The target is an AMP-binding enzyme from Actinomycetes, and the chain shown may be one domain of it.

Target sequence: MIIRGGENIYPKEIEDVLVGDPAVLEAAVIGVPDETWGEVVVAYVQPRPGRTVDPTALRELCAHSLTGFKRPTAFFVVEALAKNAVGKIDKVSLRAAHAELSARS

Starting binder, a nanobody: QVQLQESGGGLVQPGGSLRLSCTASESLFYPHIVGWYRQISGKERELVARIFIADDRTDYSDSVKGRFTITRDNTKNTVYLQMNSLKRGDTAVYYCNAVYISNNKPREIWGQGTQVTVSS

The predicted pose of the binder on its target:
């Protein structure tokens, strides 16, 4: 569960929308710290092999399917998303990697 | 493994212009941040300009603001540095840098560098 500006946001709802794009293999939606909102929503998306994922198309898909505050503020395309011991995307390590990149700002 | 290839360096007179290009070896490469750094002889490598791919936000060092412009093409596999009003103090090796996440780990890659020499 992500809390943005006091609102509850459930990553699964957004992930289900993103995997509706036929080029998307998997999606991981995480909350990341934000000075204004407490948390904001970002999406990490792995394309199917040989496919191209367009972040603009993902943004439009979310705009059609989700209330505004639930929509990811940023979309990141990655070649691979690591899994944890139970076979789910490891969001702990993904948030840590995101934080490291964000510190470069 | 993805490699970055710089091009566009060379010799130019003060006041002149050059355009540097940075191209990734893989067409399906998805960087988060692409930047240009330079190493002036006798100094540490320093940031010149960078672009955040998710929103096209750009940062510039104070020494190049108003003279240099970082852009990317619509394919997103090439990033440019337009260098105008070049000064002798801009003489350096210019490096392309990309930062991205793969397998939930940050990665950083550097090009080999391209020499820019501003001399009359």
């Amino acid at each position: 569960m992500i809390i943005r500006g006091g609102e509850n946001i459930y990553p699964k709802e957004i992930e289900d929308v993103l995997v509706g794009d036929p080029a998307v293999l998997e999606a991981a939606v995480i909350g990341v710290p934000d000075e204004t909102w407490g948390e904001v929503v970002v999406a990490y998306v792995q394309p199917r092999p040989g496919r191209t994922v367009d972040p603009t198309a993902l943004r439009e898909l979310c705009a059609h399917s989700l209330t505004g505050f639930k929509r990811p503020t940023a979309f990141f395309v990655v070649e691979a998303l690591a899994k944890n011991a139970v076979g789910k995307i490891d969001k702990v390590s993904l948030r840590a990697a995101h934080a490291e990149l964000s510190a470069r700002s | 493994q993805v490699q970055l290839q710089e091009s566009g360096g060379g010799l130019v007179q003060p006041g002149g212009s050059l355009r540097l290009s940075c191209t990734a070896s893989e067409s399906l490469f998805y960087p988060h941040i692409v930047g240009w750094y330079r190493q002036i002889s006798g100094k540490e490598r320093e940031l010149v300009a960078r672009i955040f791919i998710a929103d096209d936000r750009t940062d510039y060092s104070d020494s190049v603001k108003g003279r240099f412009t970082i852009t990317r093409d619509n394919t997103k596999n090439t990033v440019y540095l337009q260098m105008n009003s070049l000064k002798r103090g801009d003489t350096a090796v210019y490096y392309c840098n990309a930062v991205y996440i793969s397998n939930n780990k940050p990665r950083e890659i550097w090009g080999q560098g391209t020499q820019v020499t501003v001399s009359s």

Residues are numbered straight along each chain, not by an antibody scheme. Nothing here was measured: the structures are predicted, and each verdict on binding is a computed one, taken from how a structure prediction model judged the interface.

## Mutant 1: Leu28, Asn103 and Asn104

The first mutant put valine in place of Leu28, serine in place of Asn103 and leucine in place of Asn104. In the starting design, Leu28 in CDR1 only grazed the target's Arg51 and Thr52. The other two sit in CDR3. Asn103 paired backbone to backbone with the target's Ala80, while the Asn104 side chain hydrogen-bonded to Ser93 and to the backbone of Ala82 and Asp90, and also packed against Ala82, Ser93 and Leu94.

The mutant is predicted to bind far more weakly, so the starting design remained the best. Leu104 still packed on the same patch but made no hydrogen bonds, and Ser103 lost its backbone pairing. A likely reason is that leucine cannot replace the polar contacts of an asparagine, though the three mutations were not separated.

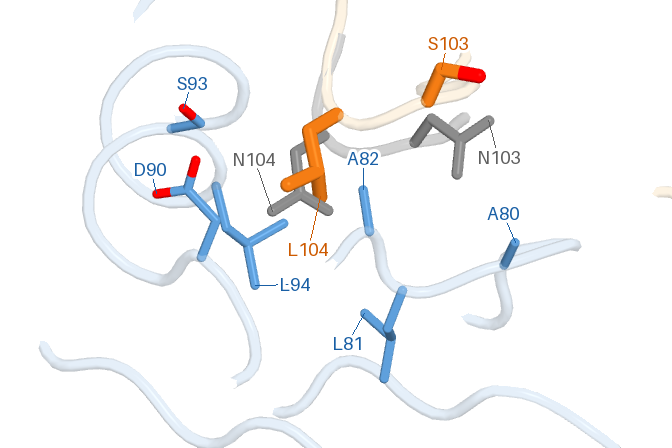
Close-up of leucine in place of Asn104 and serine in place of Asn103, with the old side chains gray, the new ones orange and the target's Ala80, Leu81, Ala82, Asp90, Ser93 and Leu94 blue. These views use one predicted model apiece and draw its polar contacts as dashes; only those that persist from model to model count as bonds in the text.

## Mutant 2: Ile33, Arg57 and Ile101

Next came glutamate in place of Ile33, serine in place of Arg57 and tyrosine in place of Ile101, again on the starting design. Ile33 (CDR1) lay at the edge of the target's Leu101, and Arg57 (CDR2) just reached Ser105. Ile101, in CDR3, was better buried, against Tyr44, Ala97 and Leu101.

By the model, this mutant is less likely to bind, and it was set aside. Glu33 did gain a salt bridge with the target's Arg104, but Tyr101 moved to Val78, Leu94 and Ala97, leaving Tyr44 and Leu101. The binder's Ser102 and Asn103 also lost their hydrogen bonds. Perhaps the larger, more polar tyrosine suits this greasy spot less well than isoleucine; the new charge evidently did not make up the difference.

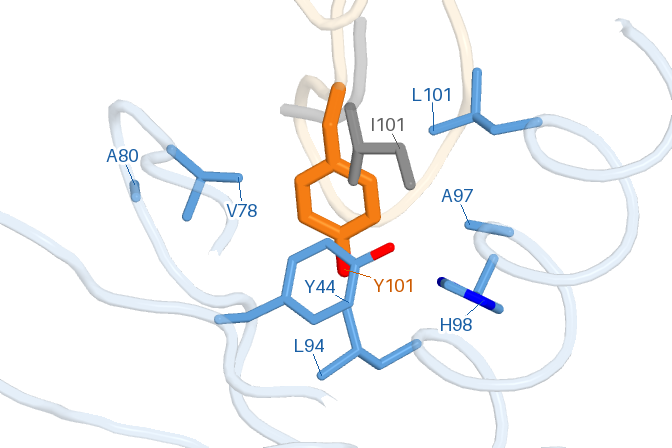
Close-up of tyrosine in place of Ile101, with the target's Tyr44, Val78, Ala80, Leu94, Ala97, His98 and Leu101.

## Mutant 3: Arg50, Phe52 and Asn103

Here leucine replaced three residues at once: Arg50, Phe52 and Asn103. The Arg50 side chain, in CDR2, hydrogen-bonded to the backbone of the target's Arg104 and packed on Ser105, which its neighbor Phe52 only brushed. Asn103 held its backbone pairing with Ala80.

The modelled interaction came out about as strong as before, so the starting design was kept. Leu50 lost the hydrogen bond, but Leu52 settled on Ser105, and Leu103 kept the backbone pairing while adding contacts with Ala80 and Ala82. Small losses and gains may have cancelled out. The pairing at 103 comes from the backbone, which fits its surviving a change of side chain.

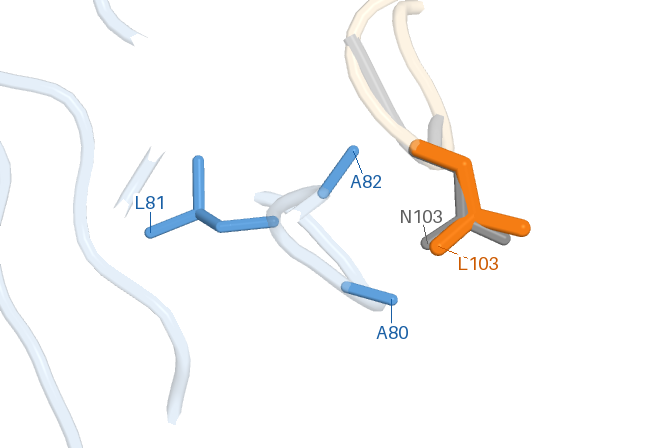
Close-up of leucine in place of Asn103, with the target's Ala80, Leu81 and Ala82.

## Mutant 4: Val99, Ser102 and Glu108

Three CDR3 residues changed in this mutant: phenylalanine in place of Val99, asparagine in place of Ser102 and aspartate in place of Glu108. Val99 packed on the target's Leu101 and Arg104, Ser102 hydrogen-bonded to Glu79, and Glu108 formed a salt bridge with Arg104.

The trio is predicted to strengthen binding, and the mutant became the best design so far, carrying all three mutations forward. Phe99 reached Glu100 as well as Leu101 and Arg104. Asn102 kept the bond to Glu79 and added one to the backbone of Ala80, and Asp108 preserved the salt bridge. The broader aromatic ring and the extra polar contact probably both helped, but this mutant alone cannot divide the credit.

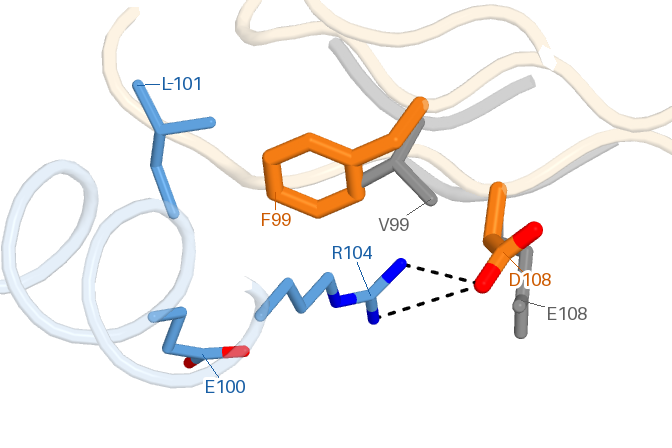
Close-up of phenylalanine in place of Val99 and aspartate in place of Glu108, with the target's Glu100, Leu101 and Arg104.

## Mutant 5: Ala54, Phe99 and Asn104

On the new best design, tyrosine took the place of both Ala54 and Phe99, and serine that of Asn104. Ala54, in CDR2, made only light contact around the target's Phe75 and Phe76. Phe99 covered Glu100, Leu101 and Arg104, and Asn104 held its network of hydrogen bonds to Ala82, Asp90 and Ser93.

This combination is computed to be unfavorable and was not kept. Tyr54 gained packing on Phe76 and a hydrogen bond to Ser105. Against that, Tyr99 no longer packed on Glu100, and Ser104 kept only the bond to the backbone of Ala82. Serine's shorter side chain probably cannot span all of asparagine's partners.

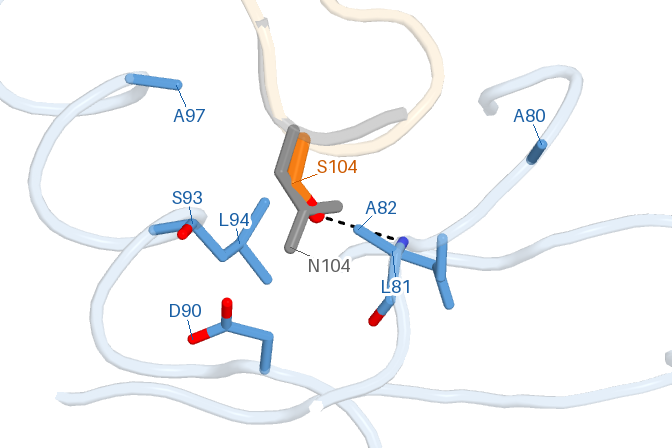
Close-up of serine in place of Asn104, with the target's Ala80, Leu81, Ala82, Asp90, Ser93, Leu94 and Ala97.

## Mutant 6: Phe29, Ile33 and Arg50

This mutant carried leucine in place of Phe29, arginine in place of Ile33 and tyrosine in place of Arg50. Phe29, in CDR1, lay against the target's Thr52, Asp54, Pro55 and Val77. Ile33 now packed on Leu101 and Arg104, and Arg50 still bonded to the backbone of Arg104.

The predicted binding fell sharply, and the best design so far stood. All three new side chains were left with only marginal contacts: Leu29 with Val77, Arg33 with Arg104 and Tyr50 with Ser105. One plausible cause is that Arg33 brings a positive charge up to the target's own positive Arg104, where isoleucine had packed comfortably.

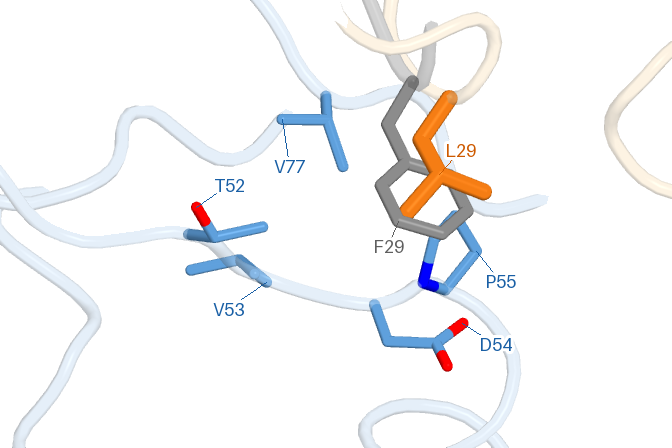
Close-up of leucine in place of Phe29, with the target's Thr52, Val53, Asp54, Pro55 and Val77.

## Mutant 7: Phe99

A single mutation followed: isoleucine in place of Phe99, the CDR3 residue packed on the target's Glu100, Leu101 and Arg104.

It ranks lower than its parent in the predictions, so phenylalanine stayed. Ile99 kept only the packing on Arg104, and the binder's Phe29 also drew away from Thr52, Asp54 and Pro55. Since nothing else was changed, the loss can be put down to this position. Isoleucine is greasy but smaller and not aromatic, so it probably covers less of the helix surface.

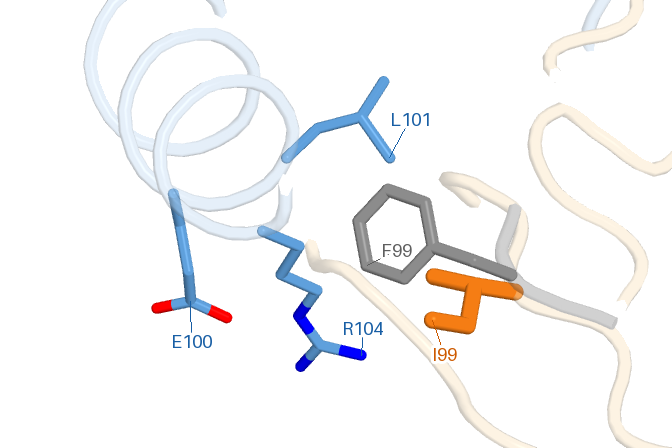
Close-up of isoleucine in place of Phe99, with the target's Glu100, Leu101 and Arg104.

## Mutant 8: Asn103, Pro106 and Asp108

Three more CDR3 mutations were then combined: leucine in place of Asn103, arginine in place of Pro106 and leucine in place of Asp108. Asn103 made the backbone pairing with the target's Ala80, Pro106 packed on Glu100, and Asp108 formed the salt bridge with Arg104.

By the model, this mutant is much less likely to bind, and it was dropped. The prediction did not settle on a trustworthy placement of the binder, so there are no new contacts to interpret. Swapping the acid at 108 for a greasy side chain removes the partner of Arg104, a likely contributor, though not one the data isolate.

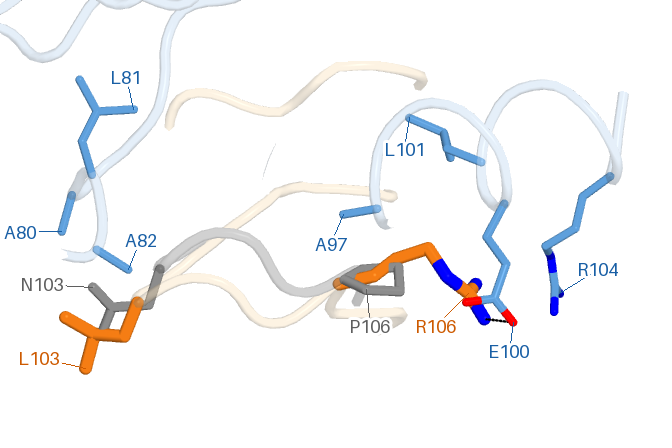
Close-up of arginine in place of Pro106 and leucine in place of Asn103, with the target's Ala80, Leu81, Ala82, Ala97, Glu100, Leu101 and Arg104.

## Mutant 9: His32, Phe99 and Asn103

This mutant had leucine in place of His32, glutamate in place of Phe99 and glycine in place of Asn103. His32, in CDR1, packed on the target's Phe76 and Leu101; Phe99 and Asn103 held the contacts already described.

The modelled interaction got weaker, and the best design so far was unchanged. The whole binder shifted in the prediction. Leu32 added His98 to its contacts, Gly103 kept the backbone pairing, and Glu99 formed a salt bridge with Arg104 but lost Glu100. A negative side chain beside the target's negative Glu100 is a reasonable suspect, despite the new salt bridge.

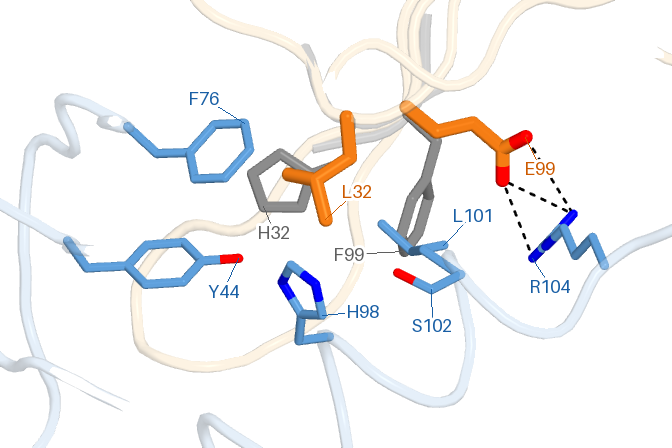
Close-up of leucine in place of His32 and glutamate in place of Phe99, the old binder laid onto the new pose, with the target's Tyr44, Phe76, His98, Leu101, Ser102 and Arg104.

## Mutant 10: Phe52, Asn104 and Asp108

Valine in place of Phe52, lysine in place of Asn104 and asparagine in place of Asp108 came next. Phe52 packed on the target's Ser105, Asn104 bridged Ala82, Asp90 and Ser93, and Asp108 paired with Arg104.

The result is a steep predicted loss of binding, and nothing was carried forward. Again the model offered no placement firm enough to read contacts from. Asparagine at 108 is close to aspartate in size but has no charge, so losing the attraction to Arg104 may be part of the explanation.

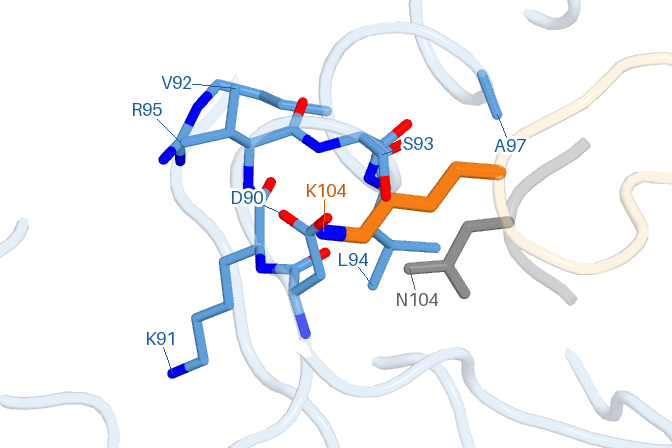
Close-up of lysine in place of Asn104, the variant laid onto the earlier design's pose, with the target's Asp90, Lys91, Val92, Ser93, Leu94, Arg95 and Ala97.

## Mutant 11: Tyr30

Only one residue changed here, with tryptophan in place of Tyr30. This CDR1 tyrosine lay across the target's Pro47, Val77, Val78 and Glu79.

The predicted binding hardly moved, and the tyrosine was retained. Trp30 turned to Pro55, while the binder's Phe29 swung over to Val78 and Glu79, partly filling the space. One aromatic side chain seems to have covered for the other.

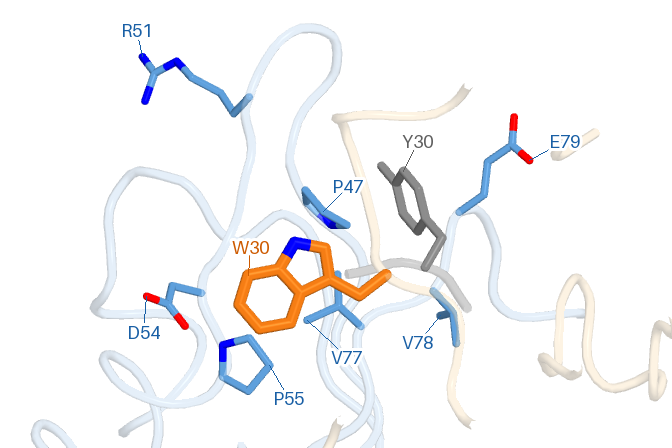
Close-up of tryptophan in place of Tyr30, with the target's Pro47, Arg51, Asp54, Pro55, Val77, Val78 and Glu79.

## Mutant 12: Tyr30, His32 and Asn104

Tryptophan in place of Tyr30 returned, now with methionine in place of His32 and valine in place of Asn104. Their predecessors touched, in turn, the strand around Val77, the pair Phe76 and Leu101, and the polar cluster of Ala82, Asp90 and Ser93.

The model rated it level with the best design so far, which was kept. Trp30 and Met32 reproduced the old contacts. Val104 lost every hydrogen bond but packed on Leu81, Ser93 and Leu94. That greasy packing may have offset the lost polar contacts, so Asn104 looks less indispensable than its many bonds suggest.

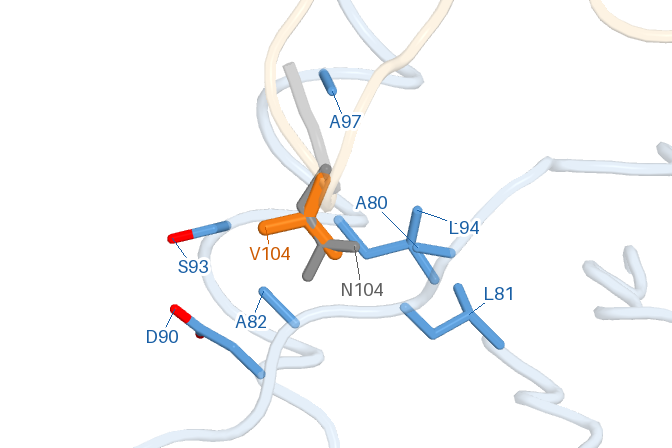
Close-up of valine in place of Asn104, with the target's Ala80, Leu81, Ala82, Asp90, Ser93, Leu94 and Ala97.

## Mutant 13: Ile33, Phe99 and Asn102

This mutant combined leucine in place of Ile33, tyrosine in place of Phe99 and tryptophan in place of Asn102. Ile33 and Phe99 both packed on the target's Leu101 and Arg104, and Asn102 hydrogen-bonded to Glu79 and the backbone of Ala80.

It is predicted to weaken binding and was rejected. Leu33 lost Leu101, Tyr99 lost Glu100, and Trp102 packed on Ala80 without either hydrogen bond. A bulky, mostly greasy tryptophan is probably a poor stand-in for a small polar residue next to a charged glutamate, but the three effects remain tangled.

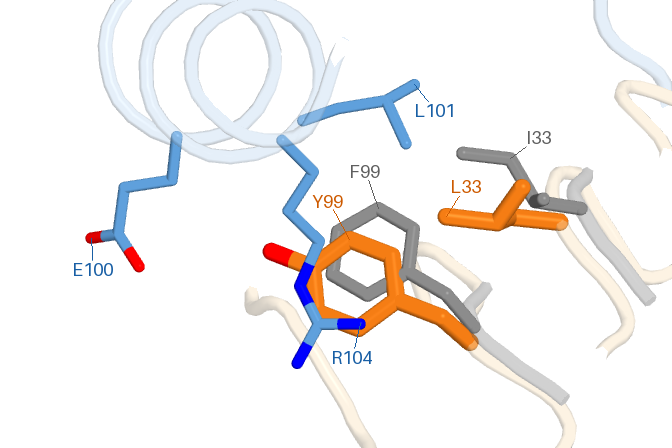
Close-up of tyrosine in place of Phe99 and leucine in place of Ile33, with the target's Glu100, Leu101 and Arg104.

## Mutant 14: Tyr30

Tyr30 was then tested alone once more, this time with glycine in its place, which removes the side chain lying on Pro47, Val77, Val78 and Glu79.

No real change in predicted binding followed, and the best design so far kept its tyrosine. Gly30 did no more than graze Val77. The tyrosine's many contacts therefore seem to count for little in the model's judgment, perhaps because they lie on a part of the surface that adds little to the interaction.

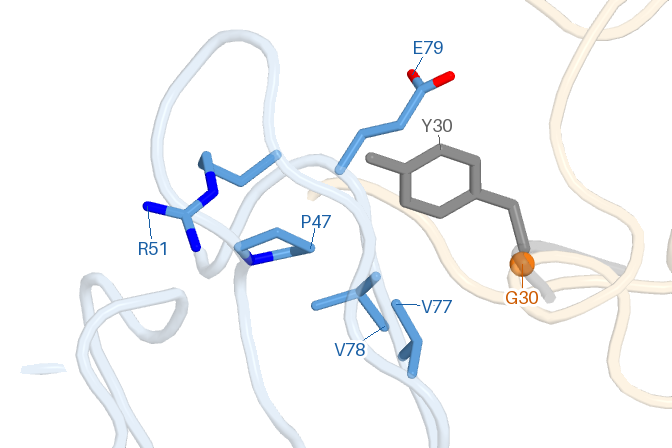
Close-up of glycine in place of Tyr30, with the target's Pro47, Arg51, Val77, Val78 and Glu79.

## Mutant 15: Phe29, Ile101 and Asn104

Histidine in place of Phe29, histidine in place of Ile101 and proline in place of Asn104 made up this mutant. Phe29 packed around the target's Asp54 and Pro55, Ile101 sat against Tyr44, Ala97 and Leu101, and Asn104 held its hydrogen bonds.

The combination is computed to be strongly unfavorable and went no further. The model gave no dependable pose, so its contacts cannot be compared. Putting a polar histidine where isoleucine had been packed among greasy residues is one probable cost; proline, unable to make asparagine's side-chain hydrogen bonds, is another.

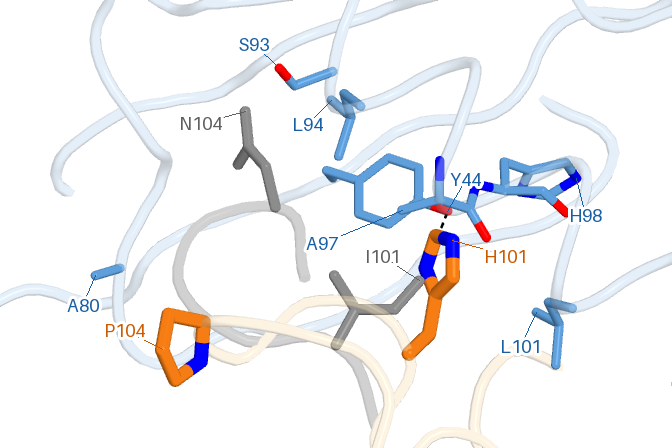
Close-up of histidine in place of Ile101 and proline in place of Asn104, with the target's Tyr44, Ala80, Ser93, Leu94, Ala97, His98 and Leu101.

## Mutant 16: Asn103

Glycine in place of Asn103 was now tried by itself. In the best design so far, this CDR3 residue met the target only through its backbone pairing with Ala80.

The mutant ranks higher in the predictions and became the best design so far, with Gly103 carried forward. The backbone pairing survived, and the binder's Pro106 regained contact with Ala97, although Phe29 let go of Thr52, Asp54 and Pro55. Glycine's flexibility may let the loop sit better, but the contacts alone do not fully explain the gain.

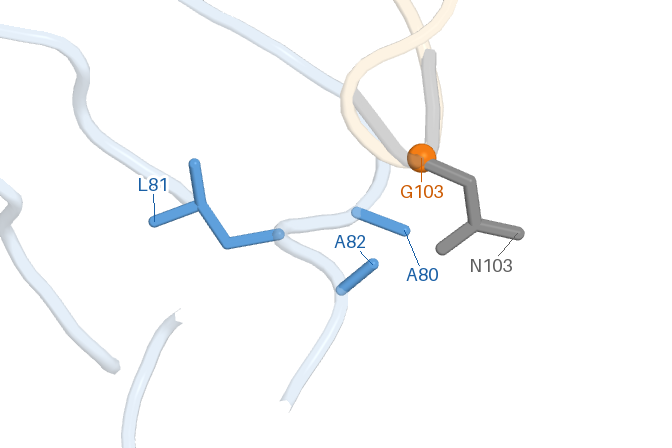
Close-up of glycine in place of Asn103, with the target's Ala80, Leu81 and Ala82.

## Mutant 17: His32, Thr58 and Tyr100

Built on the glycine design, this mutant had glutamine in place of His32, isoleucine in place of Thr58 and isoleucine in place of Tyr100. His32 packed on the target's Phe76. Thr58 in CDR2 and Tyr100 in CDR3 had no lasting contact with the target.

It is more likely to bind, by the model, and all three mutations were kept. Gln32 packed on both Phe76 and Leu101, and its side chain gained a hydrogen bond to the backbone of Val77. Neither new isoleucine touched the target. The polar reach of glutamine is the most visible reason for the gain, though an indirect effect of the isoleucines cannot be excluded.

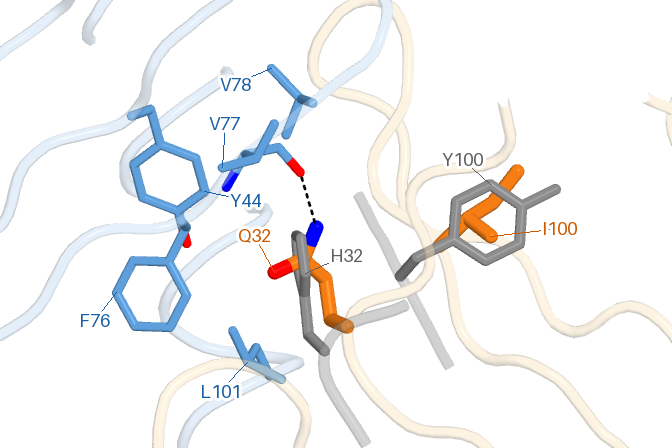
Close-up of glutamine in place of His32 and isoleucine in place of Tyr100, with the target's Tyr44, Phe76, Val77, Val78 and Leu101.

## The best design overall

The last mutant is the best of the run, and its binding is predicted to be far stronger than that of the starting nanobody. It combines Gln32, Ile58, Phe99, Ile100, Asn102, Gly103 and Asp108.

Best design: QVQLQESGGGLVQPGGSLRLSCTASESLFYPQIVGWYRQISGKERELVARIFIADDRIDYSDSVKGRFTITRDNTKNTVYLQMNSLKRGDTAVYYCNAFIINGNKPRDIWGQGTQVTVSS

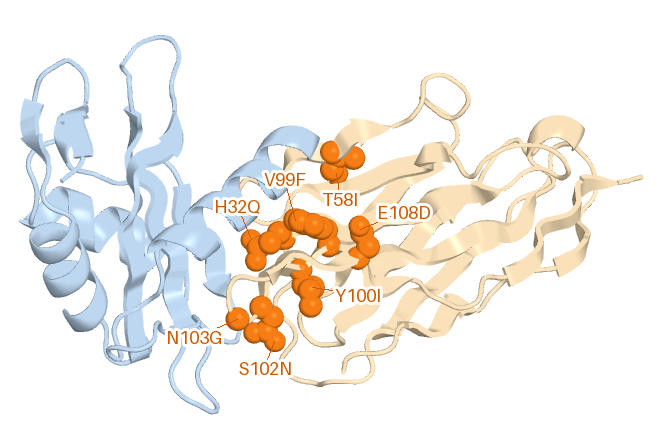
The whole final complex, with the target pale blue, the binder pale orange and the side chains that differ from the start shown as orange spheres.

## What this target wants from a binder

The predictions favor a CDR3 that carries most of the interface. Position 99 has the clearest lesson: a phenylalanine over Glu100, Leu101 and Arg104. Isoleucine alone was worse there, and tyrosine and glutamate appeared only in weaker combinations. Position 108 should probably be acidic to pair with Arg104; both mutants without an acid there did very poorly, though each carried other mutations.

At 103, the backbone pairing with Ala80 matters more than the side chain, and glycine was favorable on its own. Asparagine at 102 suits Glu79 and the backbone of Ala80, while isoleucine at 101 suits the greasy pocket of Tyr44, Ala97 and Leu101. Asparagine at 104 is a sound choice, but valine in a mutant that held level shows it is not strictly required.

In CDR1, glutamine at 32 looks promising, and a greasy isoleucine at 33 looks safer than a charge, especially a positive one facing Arg104. Position 30 is free to vary: tryptophan and glycine each left the prediction unchanged. In CDR2, Arg50 can bond to the backbone of Arg104, but the evidence that it is needed is mixed.

What to avoid, on these predictions, is trading Phe99 for a smaller side chain or giving up the acid at 108. A new contact is also no guarantee: several mutants gained a salt bridge or hydrogen bond and still ranked lower.